Interviewer: How does a small helical binder grip a surface that mixes greasy strand residues, loops offering backbone and hydroxyl groups, and positively charged side chains? That is the problem at this site on an acyl-CoA hydrolase from Bacillales.

The target sequence is: MEKKMSESYTVKTSNVLPPDTNNHQTLYGGRLMEYIDDVASIAARRHSRSKVVTASIDSVDFLEPINLGDVVILEAMVTHTGTSSMEVLVKISKEELEESGEVSLAAFSFLTFVALSDDKKPIKVPKLIPDNDRLKWLDETGEERSEHRRHRRDRSKALREFFANDLLD

The starting minibinder, 63 residues long, is: SEEEIMATIKRILQLIEIAVDMYEEIKYNPELSEEEKEDMAKELVGVLYTIEDNMEKLRELLQ

Predicted starting complex, target first:
Amino acid sequence: MEKKMSESYTVKTSNVLPPDTNNHQTLYGGRLMEYIDDVASIAARRHSRSKVVTASIDSVDFLEPINLGDVVILEAMVTHTGTSSMEVLVKISKEELEESGEVSLAAFSFLTFVALSDDKKPIKVPKLIPDNDRLKWLDETGEERSEHRRHRRDRSKALREFFANDLLD
Amino acid sequence: SEEEIMATIKRILQLIEIAVDMYEEIKYNPELSEEEKEDMAKELVGVLYTIEDNMEKLRELLQ
């Protein structure tokens, strides 16, 4: 079975309100991660039409702070698939609602989900068909992102082993 | 917090169950091609890394 990449497209918008902000009046990192996982899981479920579980979350690439009074806009889409896994890109924008109405890129992240049967067993996901050349690039580079995620964990392991001793030994 | 500790434990248990189920699919599902088995093995390794991350989080919460 095959599905177009655009079929999983999912949008979430929210006001950034005082309870959502830290001492610097910017959107709380934990709150943003909550929004990211929520919108991404829906995109994954639209692709697989099954239960899903978050297998990993890449680090969020923060480009600009999201301030009190902004509207945060999260756009999620499945961008690469393995046998039972789905990579989801989340693009995070902010809108300065009371000024220019200008929308700017604030952050982005990739997440990986595994599709599950009702018996909680991994199942095959539909193959991904990019809608156009821009989206095709996201799918074609997905294997490199997956390998890079694995390589990054190896580097982190080496650093953790280094820190097992006192730094100035 | 106690709530965060319990949530992290439950997350680890969920991930371990998935890892076991993935291994069973790789070993026993005749519907998977050799290529699909190899790919699912990579997916399983990814799940194992996420378990490791959550165990580290649990250790930090218990300090």

Designer: It has to cover the nonpolar patches while giving partners to the polar groups it takes from water, and it uses two helices to do so. Every structure and binding effect here is computed rather than measured. Each round is compared with the best design so far, the reference.

Interviewer: Would the M22Y variant be a stronger or a weaker candidate for binding?

Designer: Stronger, by prediction, and it becomes the reference. On the binder's first helix, methionine rests against target V114 and P122. Tyrosine keeps both and reaches target S84, so its ring may fill the space better.

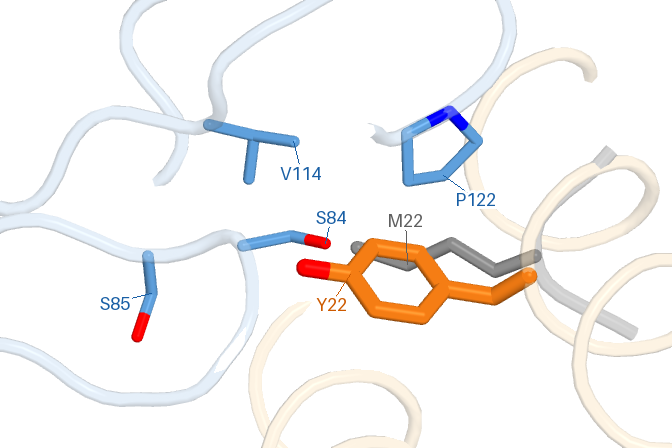
M22Y, with the old side chain gray, the new one orange, and target S84, S85, V114 and P122 blue. Here and below, any dashes link polar atoms that lie close in one sampled model; the text counts only contacts that most of the models share.

Interviewer: Say whether E43A raises binding.

Designer: It doesn't; predicted binding falls sharply. From the second helix, E43 hydrogen-bonds to the backbone of target T83 and S84, and to S85. Alanine cannot make those bonds, and the variant has no reliable placement.

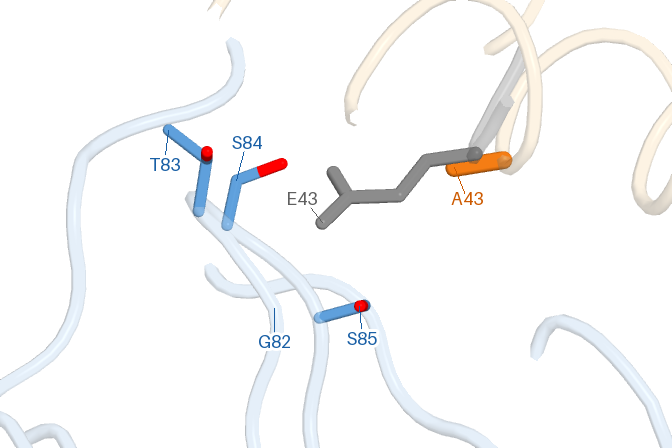
E43A beside target G82, T83, S84 and S85.

Interviewer: Would E56F bind more weakly than the reference, or more strongly?

Designer: Probably neither; the predictions are roughly equal, so E56 stays. This second-helix glutamate has no steady partner here. Phenylalanine leans on target R160, apparently to little benefit.

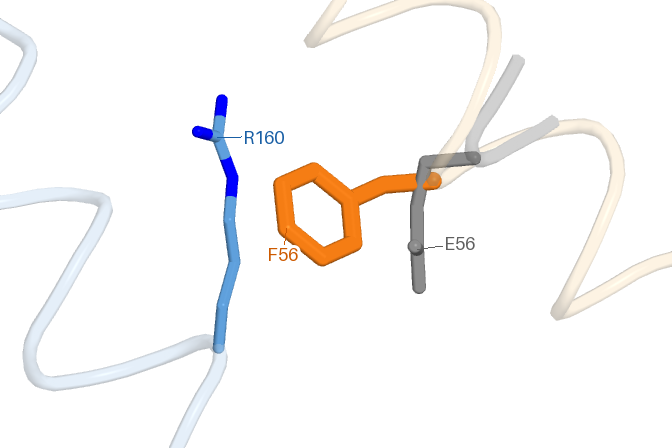
E56F beside target R160.

Interviewer: Is Q14F a stronger or a weaker candidate?

Designer: Weaker, as modelled. The first-helix ring keeps glutamine's contact with target V53 and adds K120, but binder D21 loses its salt bridge to target K121. The added bulk may disturb that lysine-bearing loop.

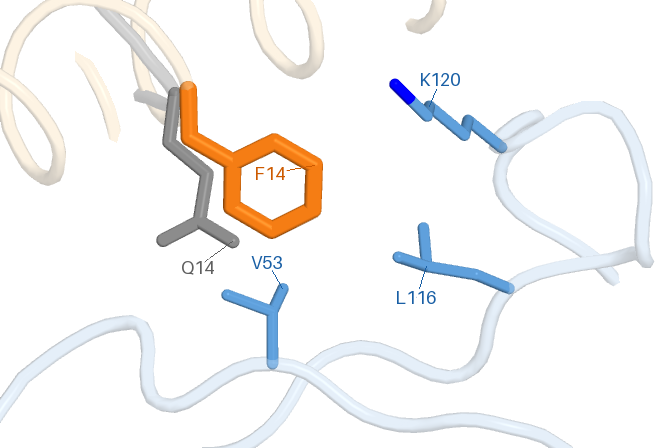
Q14F beside target V53, L116 and K120.

Interviewer: Does Y22P raise binding?

Designer: No, it greatly lowers predicted binding. Tyrosine's packing against target S84, V114 and P122 gives way to an uncertain pose. Proline removes the ring and probably distorts the helix too.

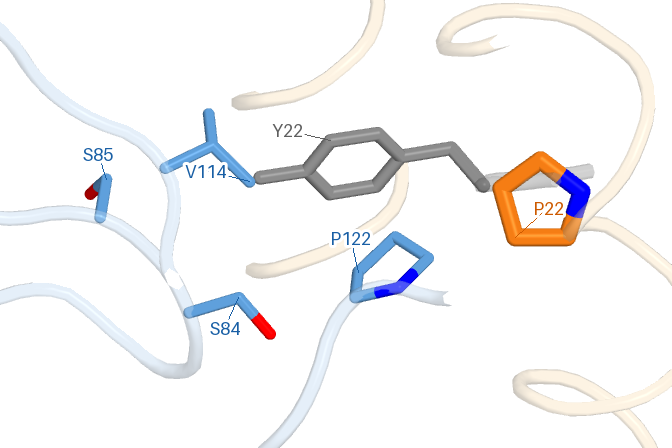
Y22P laid onto the earlier design's pose, with target S84, S85, V114 and P122.

Interviewer: Would D39N bind more weakly or more strongly?

Designer: About equally, by prediction, so D39 stays. This second-helix aspartate touches target G82 and hydrogen-bonds to T83, whereas asparagine only grazes T83. Binder E36 gains a backbone hydrogen bond with that threonine, which may compensate.

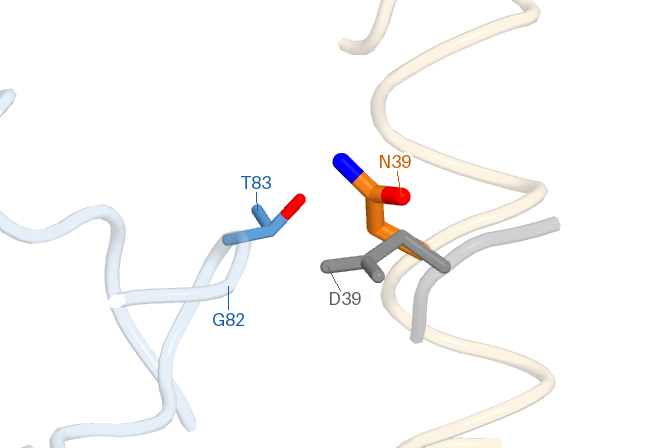
D39N beside target G82 and T83.

Interviewer: Would E43D+Y49F make a stronger or a weaker candidate?

Designer: Much weaker, the prediction suggests. In the reference, E43 holds the target's T83 to S85 stretch, while Y49, further along the second helix, lies against target R150 and R153. The variant finds no dependable pose. Aspartate may be too short, but neither replacement can be blamed alone.

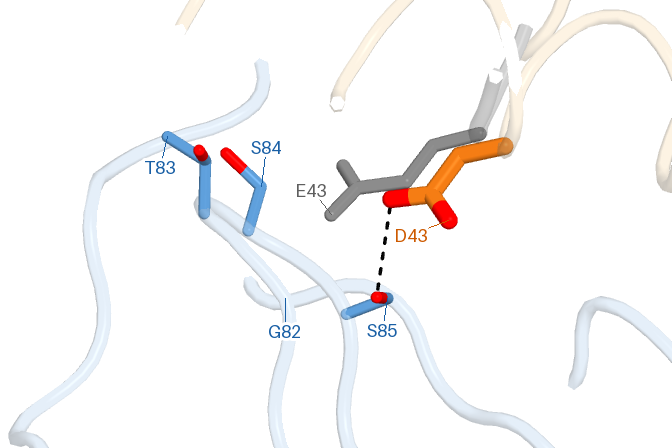
E43D beside target G82, T83, S84 and S85.

Interviewer: Say whether E17Q+E25H raises binding.

Designer: It doesn't; computed binding drops. On the first helix, position 17 loses a faint contact with target K120. Position 25, which only brushes target K121 and P122 as glutamate, gains a hydrogen bond to the P122 backbone. Binder Y22 also loses target S84. The two replacements' effects can't be separated.

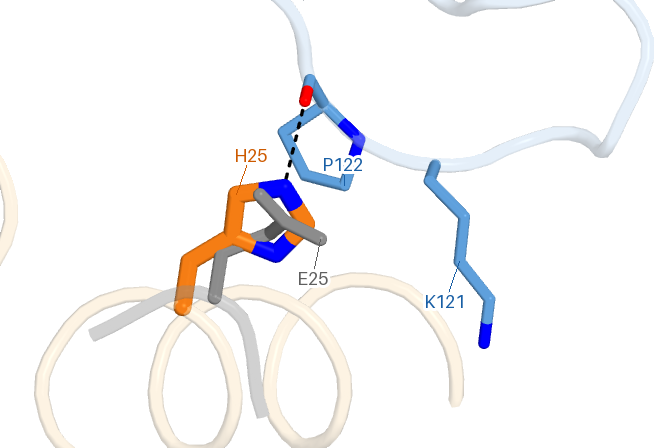
E25H beside target K121 and P122.

Interviewer: Would E43N bind more weakly than the reference, or more strongly?

Designer: Far more weakly, by prediction, with no settled pose. Asparagine can hydrogen-bond, but it is shorter and neutral, and presumably cannot reproduce glutamate's hold on target T83, S84 and S85.

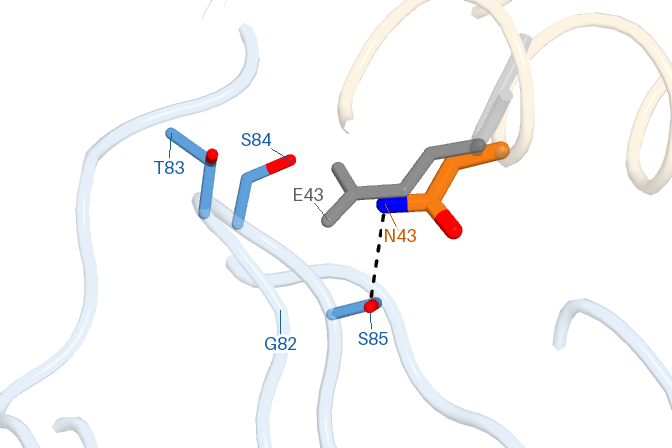
E43N beside target G82, T83, S84 and S85.

Interviewer: Is E25K a stronger or a weaker candidate?

Designer: Weaker, as modelled. Lysine turns a glancing contact into a hydrogen bond to the target's P122 backbone, but binder D21 and E24 both lose their salt bridges to target K121. A positive charge near that lysine may repel it.

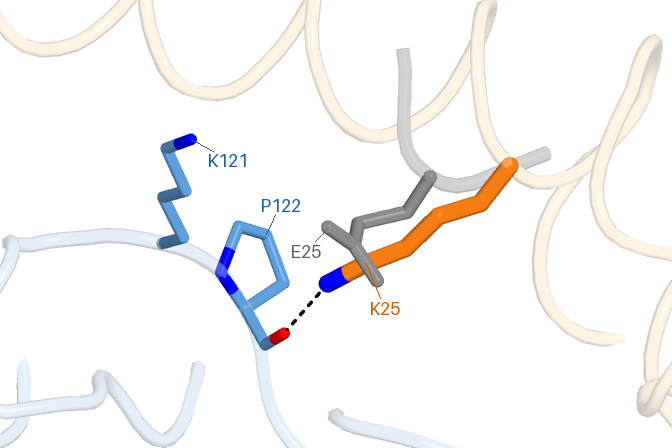
E25K beside target K121 and P122.

Interviewer: Does Y22L+E24D raise binding?

Designer: No, predicted binding falls steeply. These first-helix replacements alter both the ring against target S84, V114 and P122 and an acid paired with target K121. No trustworthy pose emerges, and this round alone cannot say which matters.

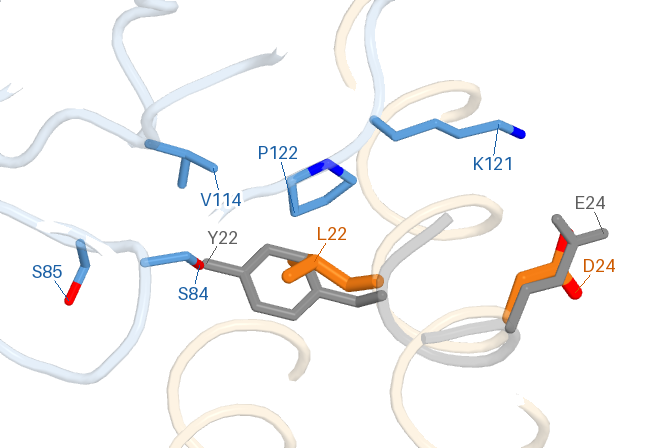
Y22L+E24D beside target S84, S85, V114, K121 and P122.

Interviewer: Would Y22L alone bind more weakly or more strongly?

Designer: Far more weakly, by prediction, again without a reliable pose, so leucine is enough to do the damage. Since methionine is tolerated and tyrosine preferred, the patch at target V114 and P122 seems to need reach and shape as well as greasiness.

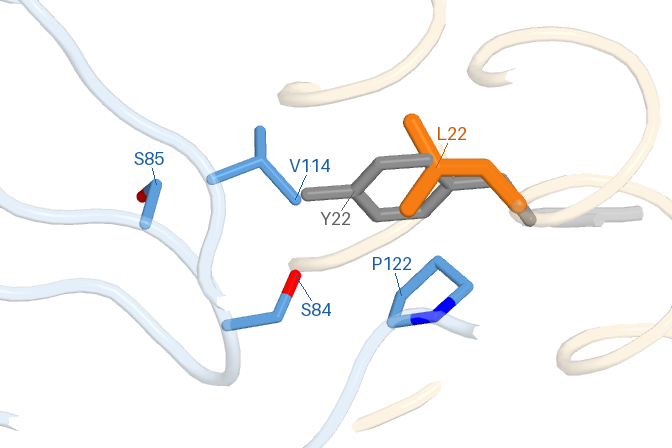
Y22L beside target S84, S85, V114 and P122.

Interviewer: Would R11W be a stronger or a weaker candidate?

Designer: Stronger, the prediction suggests, and it joins M22Y in the reference. Arginine, on the first helix, hydrogen-bonds to the backbone of target T54. Tryptophan keeps that bond and also packs against target T54 and I57. An NH donor on a broad nonpolar ring plausibly suits this strand. Binder D53 also regains a salt bridge to target R153 seen in the starting design.

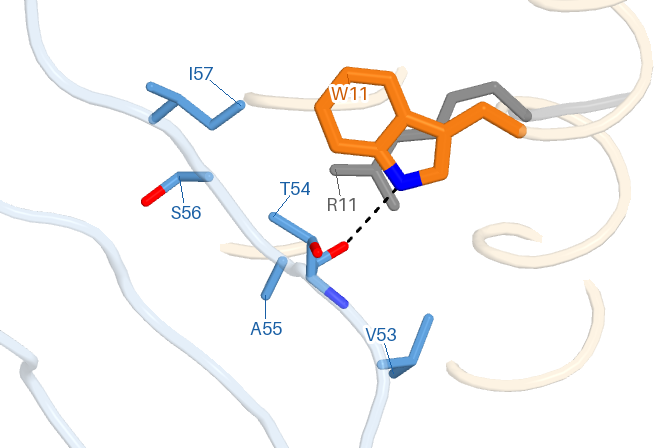
R11W beside target V53, T54, A55, S56 and I57.

Interviewer: Say whether E43Q raises binding.

Designer: It doesn't; computed binding is far lower, and the placement becomes uncertain. Here E43 bonds to the backbone of target T83, S84 and S85. Glutamine has the same reach, which suggests that this cluster of NH groups needs a charged carboxylate.

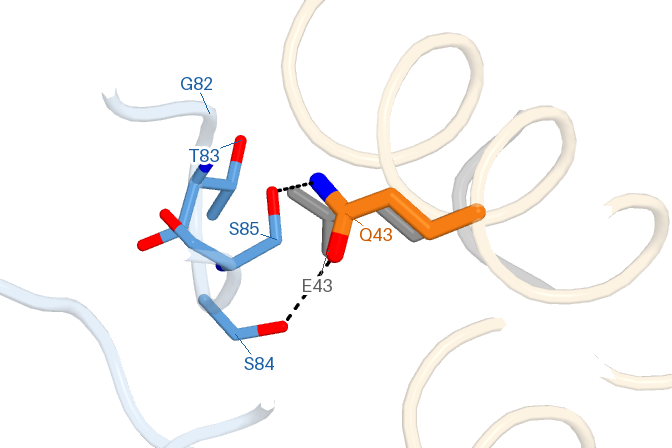
E43Q beside target G82, T83, S84 and S85.

Interviewer: Would D21N+E52Q bind more weakly than the reference, or more strongly?

Designer: More strongly, by prediction, and both are carried forward. On the first helix, position 21 trades a salt bridge with target K121 for packing against K120 and a hydrogen bond to its backbone. On the second, position 52 goes from no steady partner to skimming target R160. Binder E25 and M40 also settle against target P122. A closer fit to that loop may help, but the credit belongs to the pair.

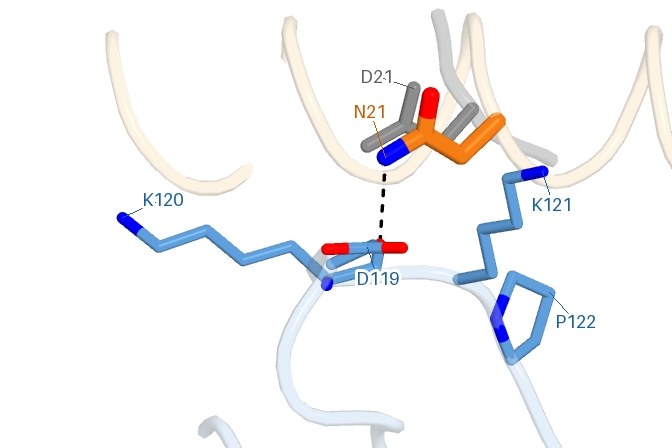
D21N beside target D119, K120, K121 and P122.

Interviewer: Is Y22R a stronger or a weaker candidate?

Designer: Much weaker, as modelled, with no dependable pose. Arginine is long, but it would bring a charge to where tyrosine covers the target's nonpolar V114 and P122, which is probably costly.

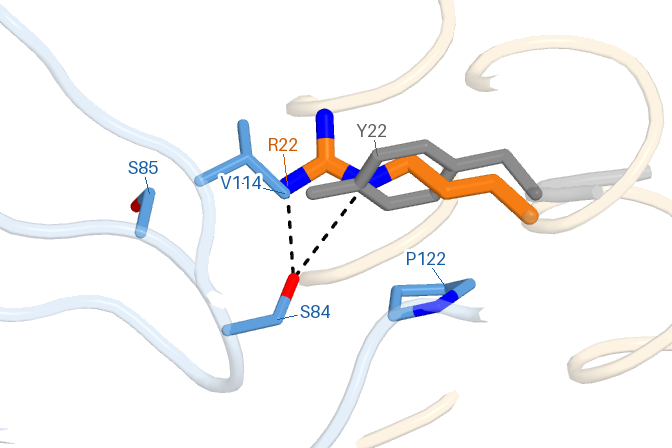
Y22R beside target S84, S85, V114 and P122.

Interviewer: Does E43L raise binding?

Designer: No, predicted binding drops a long way. Leucine still touches target S85 but makes none of glutamate's hydrogen bonds. Filling the space apparently cannot make up for leaving those polar groups without a partner.

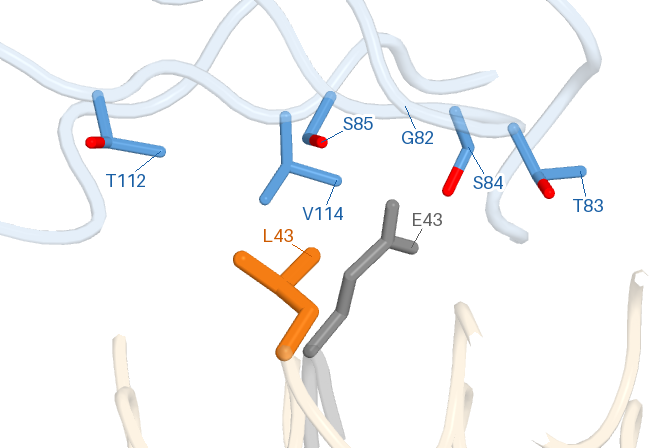
E43L beside target G82, T83, S84, S85, T112 and V114.

Interviewer: Would D53S+E56G bind more weakly or more strongly?

Designer: More weakly, by prediction. In the current reference, these second-helix acids form salt bridges, D53 with target R153 and E56 with target R160. Both vanish, and glycine may also loosen the helix, though each replacement's share is unknown.

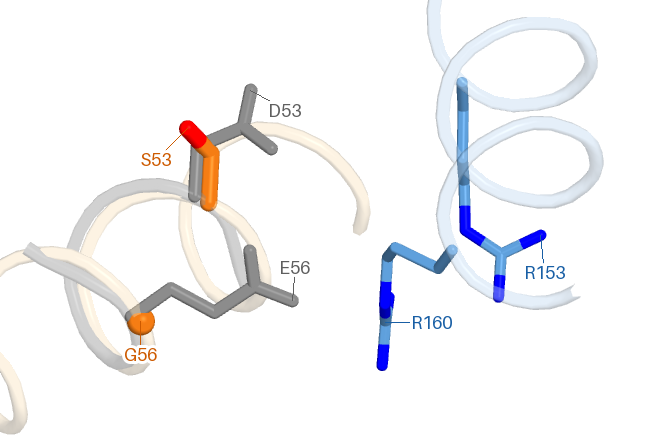
D53S+E56G beside target R153 and R160.

Interviewer: Would E17A make a stronger or a weaker candidate?

Designer: Far weaker, the prediction suggests. Binder E17 now forms a salt bridge with target K120, and alanine makes no lasting contact. That bridge may work together with binder N21 to hold the lysine's loop.

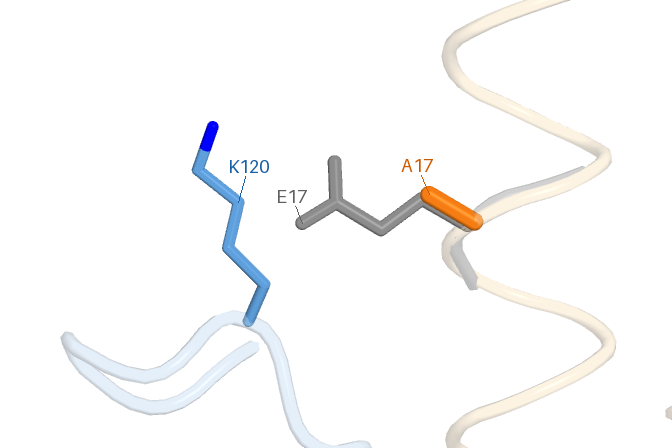
E17A beside target K120.

Interviewer: Which design comes out best overall?

Designer: The one carrying R11W+D21N+M22Y+E52Q. Its predicted binding is far better than the starting design's, and its interface is modelled with confidence.

Its sequence is: SEEEIMATIKWILQLIEIAVNYYEEIKYNPELSEEEKEDMAKELVGVLYTIQDNMEKLRELLQ

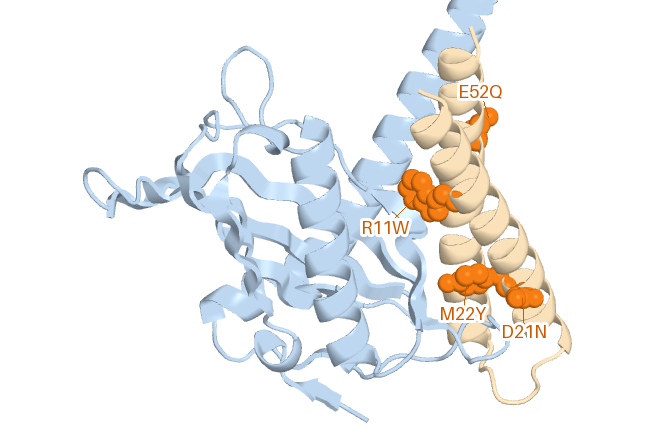
The final complex, with the target pale blue, the binder pale orange, and side chains that differ from the start as orange spheres.

Interviewer: What does this target want from a binder?

Designer: The predictions favor glutamate at binder position 43, facing the backbone of target T83 to S85, where even glutamine fails to substitute. They favor tyrosine at 22 over target V114 and P122, and tryptophan at 11, both bonding to and covering the target's T54 strand.

Around these, they favor an acid at binder position 17 for target K120, asparagine at 21 together with glutamine at 52, and keeping the pair of acids at 53 and 56 for target R153 and R160. They disfavor proline, leucine or arginine at binder position 22, lysine at 25 and phenylalanine at 14. An added contact appears to be a poor bargain when it unsettles the charge pairs nearby and nothing else makes up the loss.